Side-chain changes in a minibinder designed against a Thermus SPOR domain-containing protein

The target is a SPOR domain-containing protein from an unclassified Thermus, possibly a single domain of it.

Target sequence: MNTVHEMGLRAHQAEAVRKRLKGMGYQVDVAQRRHSVEAWAIYDGRTVGYGSGRDALEALRSLAGDLGVEVQP

Starting binder sequence: MKNYLDESAKGLSLDEQVDVALKKLKELYEKHKGEKNAKRAYEEAVRKVKKKQERYRAFEKNGIPIPPAFLLQYLNYVLRRFVRGASQ

Structure prediction before any mutation:
Amino acid sequence: MNTVHEMGLRAHQAEAVRKRLKGMGYQVDVAQRRHSVEAWAIYDGRTVGYGSGRDALEALRSLAGDLGVEVQP
Amino acid sequence: MKNYLDESAKGLSLDEQVDVALKKLKELYEKHKGEKNAKRAYEEAVRKVKKKQERYRAFEKNGIPIPPAFLLQYLNYVLRRFVRGASQ
Repeated sequence: MNTVHEMGLRAHQAEAVRKRLKGMGYQVDVAQRRHSVEAWAIYDGRTVGYGSGRDALEALRSLAGDLGVEVQP
Repeated sequence: MKNYLDESAKGLSLDEQVDVALKKLKELYEKHKGEKNAKRAYEEAVRKVKKKQERYRAFEKNGIPIPPAFLLQYLNYVLRRFVRGASQ
């Protein structure tokens, strides 16, 4: 699937999305499932967004879109 | 970053904000319908708005009101993506 180098790049990109959302004031949770990764955004104690994907990067990009937040591809 | 919906829409109810967004989306569709992916982009944008409406209704029903600014931000995001997507 992904090489170790590609996995490292995707993890770095995922952290960038996570940091961007945190910088906007969201608490961001990510959980590994059996066949997917899920992500949530919490704001002022409320879950306000949800995303999912095959890995953390896809899940966090999905979450950003659910929040209406523009992120770099 | 362009916002197609007026900020005053934050004073409206959930369903009213969605109605305003769908009316604006229709106006944008009419302006852009000659572009090659306008119909597909329009249908996708309607679907996203309706799905978000359903989700936020569930939050309100369960006593977890979502700030109006979050919905307005999302609706403006969908309208921007429609305009970009219509020409792609």

All structures and effects come from comparing computational predictions, and none is measured.

The first mutant changes binder tyrosine 77 to methionine and arginine 84 to histidine, both in helix 4. Tyr77 lies against target Gly65, Gly68 and Glu70, and Arg84 forms a salt bridge with Glu70. Judged against the baseline, initially the starting design, the predicted hold is looser. No reliable pose emerges. Losing a flat ring over the glycines or a positive charge beside the glutamate could be responsible.

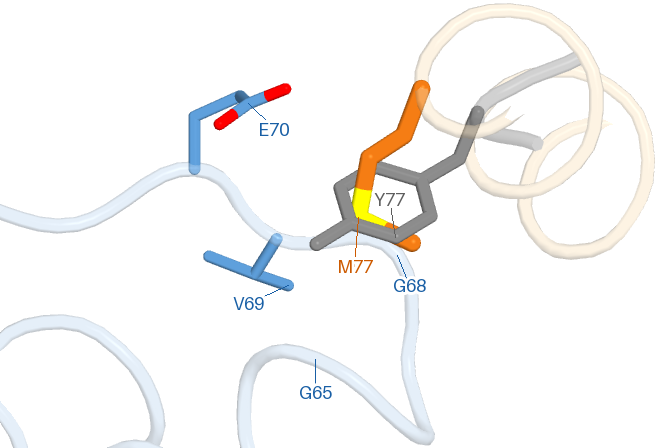
Tyrosine 77 to methionine near target Gly65, Gly68 and Glu70, with the old side chain gray, the new one orange and target residues blue. Here and below, any dashes link polar atoms that lie close in one sampled model; the text goes by what most predictions agree on, which may be fewer bonds.

Mutant 2 changes binder lysine 52 to asparagine and glutamine 73 to isoleucine. Lys52, in helix 3, makes a salt bridge and a backbone hydrogen bond with target Asp66, while Gln73, in helix 4, hydrogen-bonds to the target's Leu67 backbone. The pair compromises predicted affinity. The pose is uncertain, but asparagine lacks the charge and isoleucine's side chain cannot hydrogen-bond.

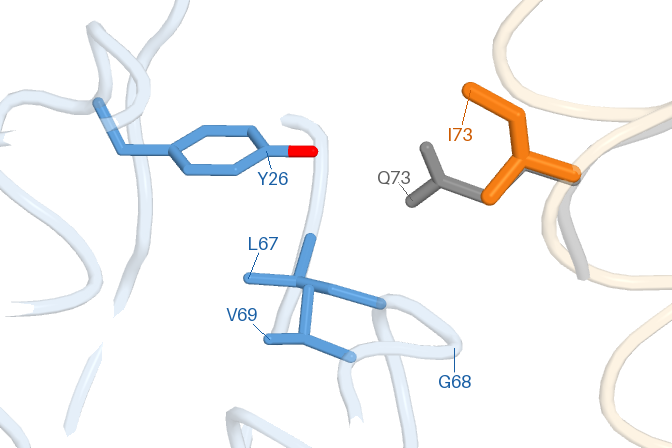
Glutamine 73 to isoleucine, overlaid on the earlier pose, near target Tyr26 and Leu67.

Mutant 3 combines binder phenylalanine 70 to methionine with glutamine 73 to isoleucine. Phe70, in helix 4, rests on target Tyr26, Tyr43 and Val48, and Gln73 bonds to the Leu67 backbone. The model indicates impaired binding. Without a dependable pose, lost aromatic packing and the lost hydrogen bond are both plausible causes.

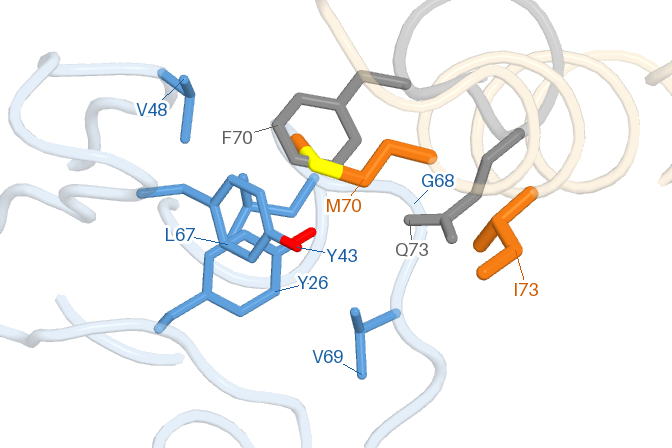
Phenylalanine 70 to methionine and glutamine 73 to isoleucine near target Tyr26, Tyr43, Val48 and Leu67.

Mutant 4 changes binder valine 20 to isoleucine and proline 65 to glutamate. Val20, in helix 2, has no regular target contact, and Pro65, in a loop, grazes target Arg46. The predicted hold is neither firmer nor looser, so the baseline stays. Ile20 remains out of contact and Glu65 only brushes target Tyr43, suggesting that both positions are peripheral.

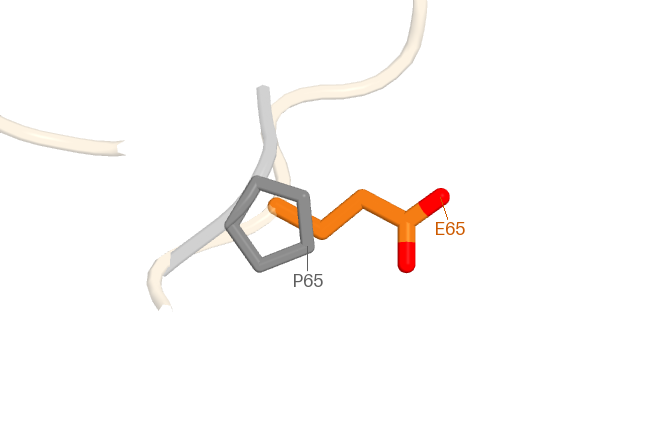
Proline 65 to glutamate, with the old binder overlaid on the new pose and no target residue close enough to draw.

Mutant 5 changes binder tyrosine 56 to phenylalanine and arginine 80 to asparagine. Tyr56, in helix 3, skims target Val48, and Arg80, in helix 4, pairs with target Glu70. These changes lower the computed affinity. The binder cannot be placed reliably, perhaps because short, neutral asparagine cannot replace the salt bridge, although the missing hydroxyl may also matter.

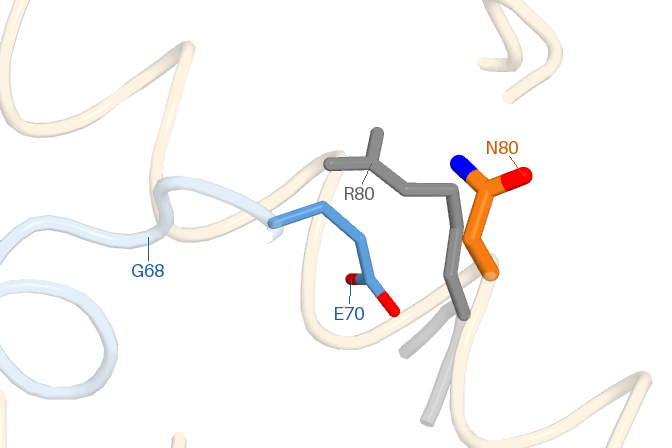
Arginine 80 to asparagine near target Gly68 and Glu70.

Mutant 6 changes binder tyrosine 56 to isoleucine and proline 65 to tryptophan. The original residues lightly touch target Val48 and Arg46, respectively. Modelled binding is impaired. No trustworthy pose results, and such marginal contacts do not explain the loss.

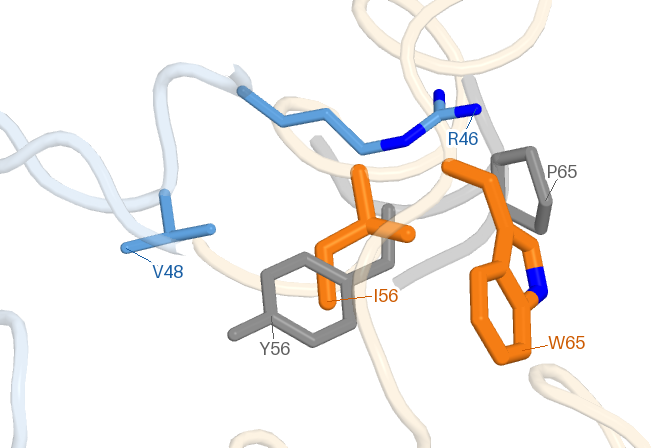
Proline 65 to tryptophan and tyrosine 56 to isoleucine near target Arg46 and Val48.

Mutant 7 changes binder tyrosine 74 to phenylalanine and tyrosine 77 to histidine. Tyr74, in helix 4, leans on target Asp66, and Tyr77 covers Gly65, Gly68 and Glu70. Relative to the baseline, the predicted grip is weaker. The pose is unresolved. Both replacements are aromatic, so ring size or the tyrosine hydroxyls may matter.

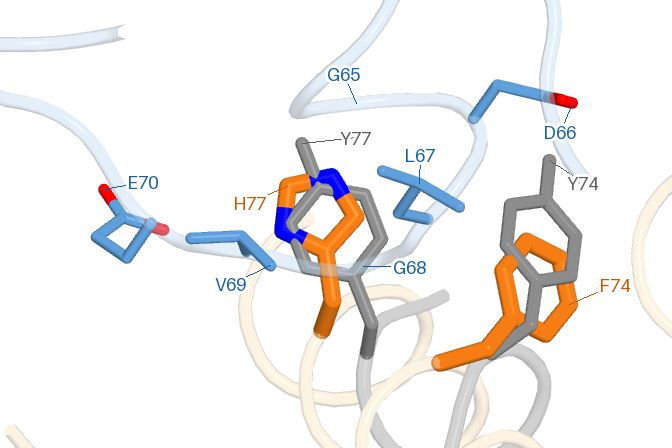
Tyrosine 77 to histidine and tyrosine 74 to phenylalanine near target Gly65, Asp66, Gly68 and Glu70.

Mutant 8 changes binder lysine 52 to arginine and arginine 84 to lysine. The original residues form salt bridges with target Asp66 and Glu70, respectively. The swap compromises predicted affinity. No convincing pose is found even though both charges are preserved, which suggests that reach and geometry count at one or both sites.

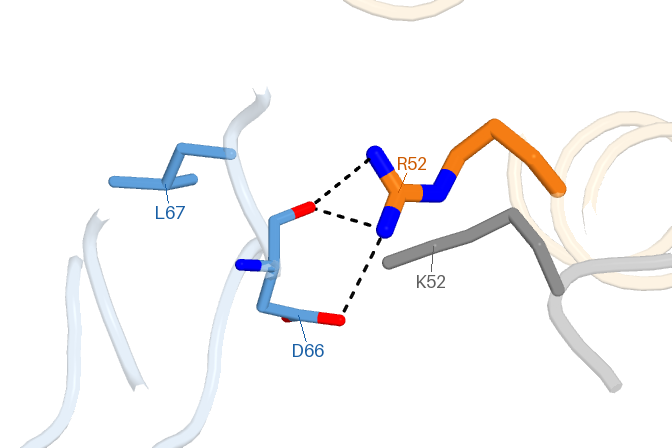
Lysine 52 to arginine near target Asp66 and Leu67.

Mutant 9 changes binder tyrosine 74 to serine and tyrosine 77 to valine. Together these tyrosines cover target Gly65, Asp66, Gly68 and Glu70. The model reports poorer binding. Placement is uncertain, but small side chains probably leave this glycine-rich surface uncovered, and none of the changes so far is retained.

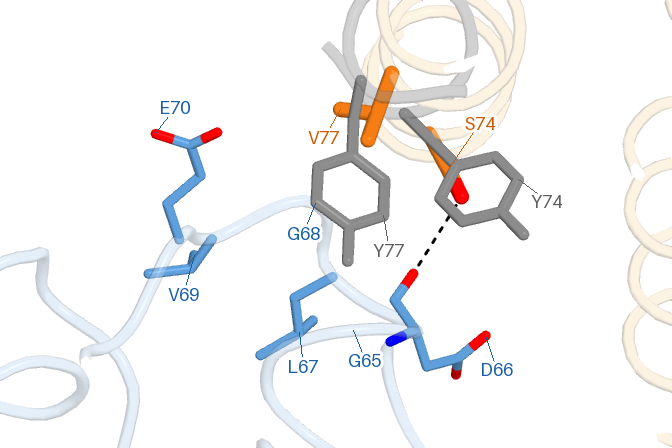
Tyrosine 77 to valine and tyrosine 74 to serine near target Gly65, Asp66, Gly68 and Glu70.

Mutant 10 changes binder glutamine 73 to arginine and serine 87 to alanine. Gln73 bonds to the target's Leu67 backbone, whereas Ser87, at the end of helix 4, has no persistent contact. The predicted hold is firmer, and both changes enter the baseline. Arg73 keeps that bond, adds one to target Tyr26 and packs against Met24, Gly68 and Val69, while Ala87 stays out of contact. Arginine's length and multiple hydrogen-bond donors probably explain the gain, though this change is not tested alone.

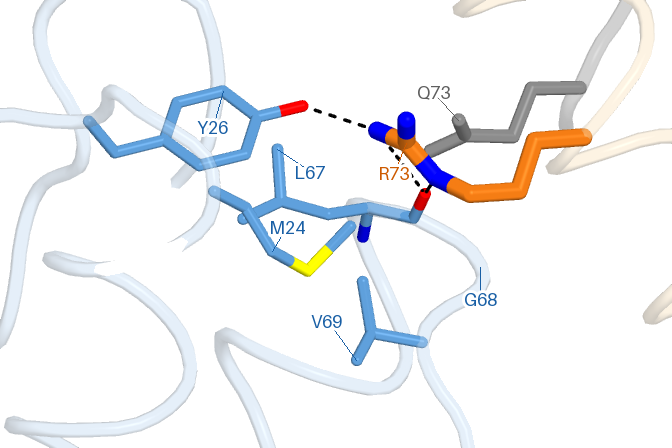
Glutamine 73 to arginine near target Met24, Tyr26, Leu67, Gly68 and Val69.

Mutant 11 changes binder phenylalanine 59 to glutamine and arginine 73 to lysine. Phe59, in helix 3, sits against target Val48, and Arg73 bridges target Tyr26 and Leu67. The pair sharply reduces predicted affinity. The pose is unreliable. Glutamine suits a nonpolar contact poorly, and lysine may be unable to reproduce arginine's spread of hydrogen bonds.

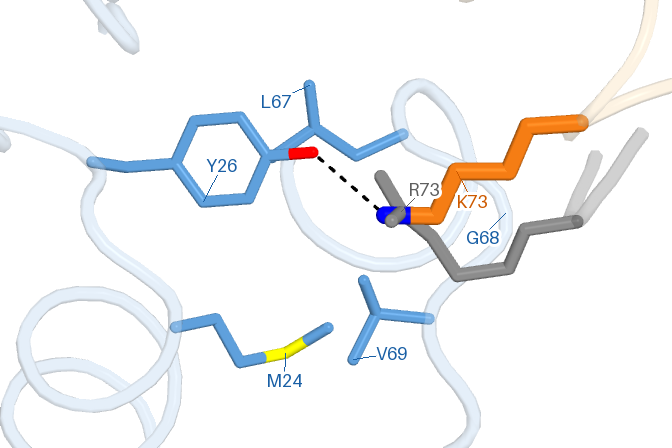
Arginine 73 to lysine near target Met24, Tyr26 and Leu67.

Mutant 12 changes binder tyrosine 74 to isoleucine and arginine 84 to leucine. Tyr74 now rests on target Asp66 and Gly68, and Arg84 pairs with Glu70. Modelled binding is severely impaired. No credible pose remains, possibly because aliphatic side chains are poor partners for these acidic residues.

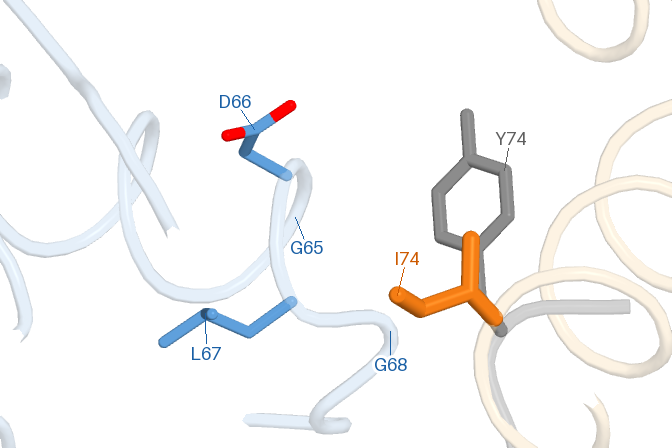
Tyrosine 74 to isoleucine near target Asp66 and Gly68.

Mutant 13 changes binder arginine 55 to tyrosine and arginine 73 to tyrosine. Arg55, in helix 3, forms a salt bridge with target Asp66, and Arg73 bonds to Tyr26 and Leu67. Against the baseline, the predicted hold is much looser. The pose is in doubt, but the salt bridge is necessarily lost, and a rigid ring may fit badly in place of Arg73.

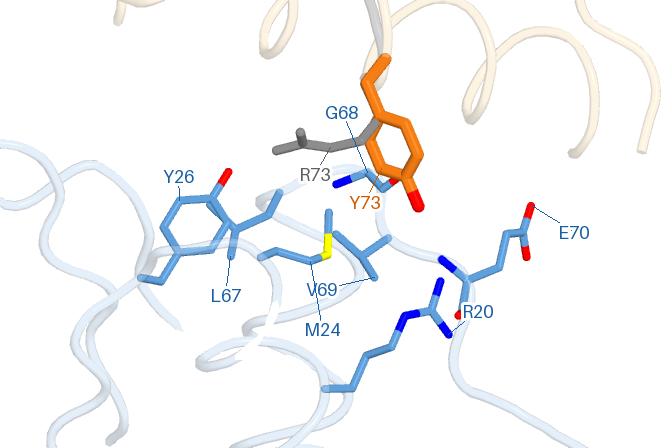
Arginine 73 to tyrosine, overlaid on the earlier pose, near target Met24, Tyr26 and Leu67.

Mutant 14 changes binder lysine 48 to arginine in helix 3 and alanine 69 to aspartate in helix 4. Neither original residue contacts the target consistently. The changes compromise computed affinity and are discarded. Arg48 grazes target Gly65, Asp69 makes no lasting contact, and binder Phe70 regains its packing on target Val48. These contacts do not account for the decline.

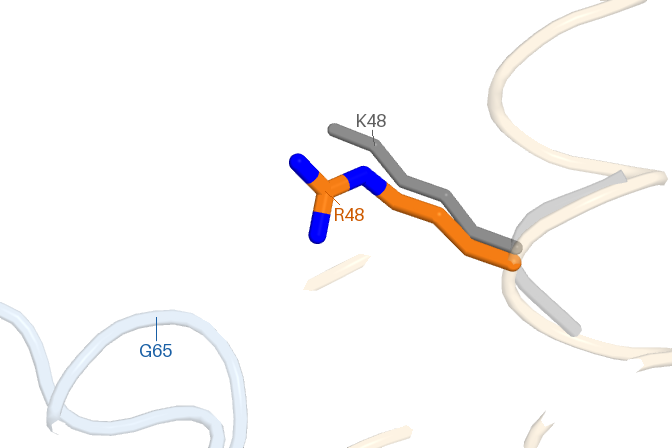
Lysine 48 to arginine near target Gly65.

Mutant 15 changes binder lysine 31 to glutamate, in helix 2, and proline 65 to glutamate. Neither position has a stable target contact in the baseline. The model predicts improved binding, and both changes are kept. Neither glutamate engages the target, leaving the gain unexplained. Glu65 brings no gain in mutant 4, but the backgrounds differ, so Glu31 cannot take sole credit.

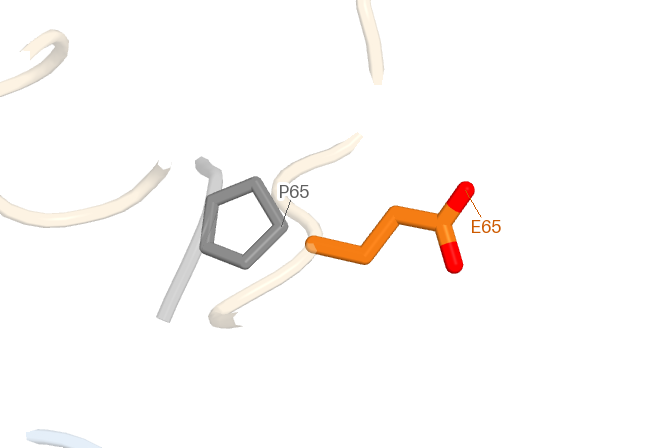
Proline 65 to glutamate, with no target residue close enough to draw.

Mutant 16 changes binder tyrosine 74 to phenylalanine and arginine 80 to leucine. Tyr74 lies on target Asp66 and Gly68, and Arg80 both packs and pairs with Glu70. The predicted hold is far looser. Phe74 keeps only Asp66, and Leu80 scarcely reaches Glu70. Binder Met1 also loses target Glu70, and binder Arg73 loses its bond to Leu67, suggesting that the disturbance spreads along the interface.

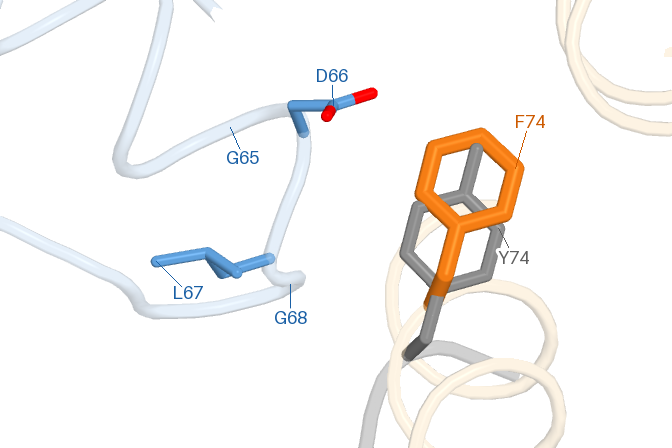
Tyrosine 74 to phenylalanine near target Asp66 and Gly68.

Mutant 17 changes binder alanine 9 to leucine and isoleucine 66 to leucine. Ala9, in helix 1, has no steady partner on the target, and Ile66, in the loop before helix 4, just brushes target Val48. The pair boosts predicted affinity and joins the baseline. Leu66 packs properly against Val48, perhaps because it branches farther from the backbone. Leu9 makes no regular contact, but an indirect contribution is possible.

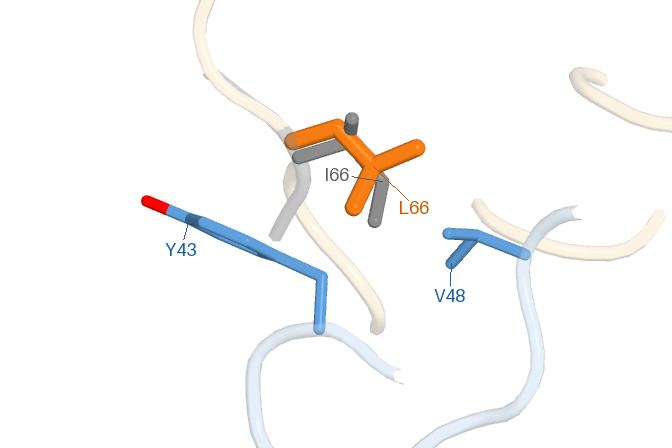
Isoleucine 66 to leucine near target Tyr43 and Val48.

Mutant 18 changes binder phenylalanine 70 to tyrosine and tyrosine 74 to phenylalanine. Phe70 rests on target Tyr26 and Tyr43, and Tyr74 on Asp66 and Gly68. Modelled binding is greatly impaired, and the baseline stands. Both rings keep their partners, and Tyr70 adds a hydrogen bond to the target's Met24 backbone, so the contacts offer no explanation. Every mutant lacking Tyr74 fares worse, hinting that its hydroxyl matters, though each carries another change.

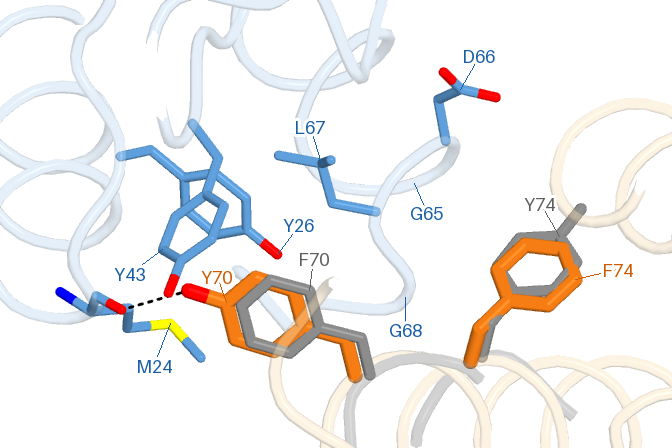
Tyrosine 74 to phenylalanine and phenylalanine 70 to tyrosine near target Met24, Tyr26, Tyr43, Asp66 and Gly68.

The best design is mutant 17, which carries Leu9, Glu31, Glu65, Leu66, Arg73 and Ala87. It is predicted to bind far better than the starting design, with a confidently modelled interface.

Final binder sequence: MKNYLDESLKGLSLDEQVDVALKKLKELYEEHKGEKNAKRAYEEAVRKVKKKQERYRAFEKNGIELPPAFLLRYLNYVLRRFVRGAAQ

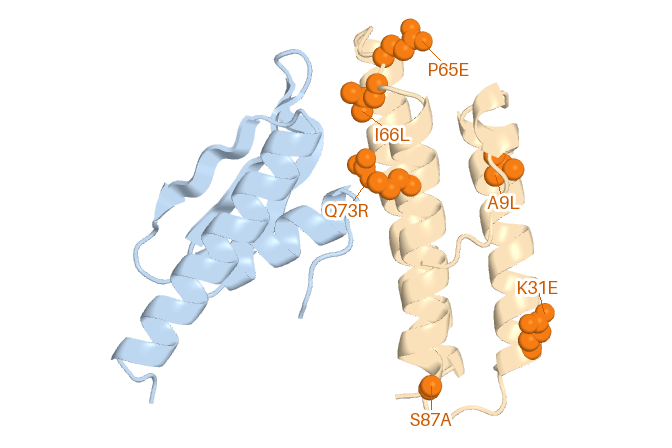
The final complex, with the target pale blue, the binder pale orange and side chains that differ from the start as orange spheres.

For this target, the predictions favor positive charges facing its acidic residues: binder Lys52 and Arg55 at Asp66, and binder Arg80 and Arg84 at Glu70. They favor arginine at binder position 73, reaching target Tyr26 and the Leu67 backbone, and tyrosines at 74 and 77 over the target's surface around Gly65 and Gly68. Nonpolar side chains complete the interface, with binder Phe70 on target Tyr26 and Tyr43, and binder Phe59 and Leu66 on target Val48.

The predictions disfavor removing these charges or shrinking the rings, and even lysine–arginine or tyrosine–phenylalanine swaps at these positions accompany losses. Because all changes are made in pairs, these preferences for individual positions remain inferences.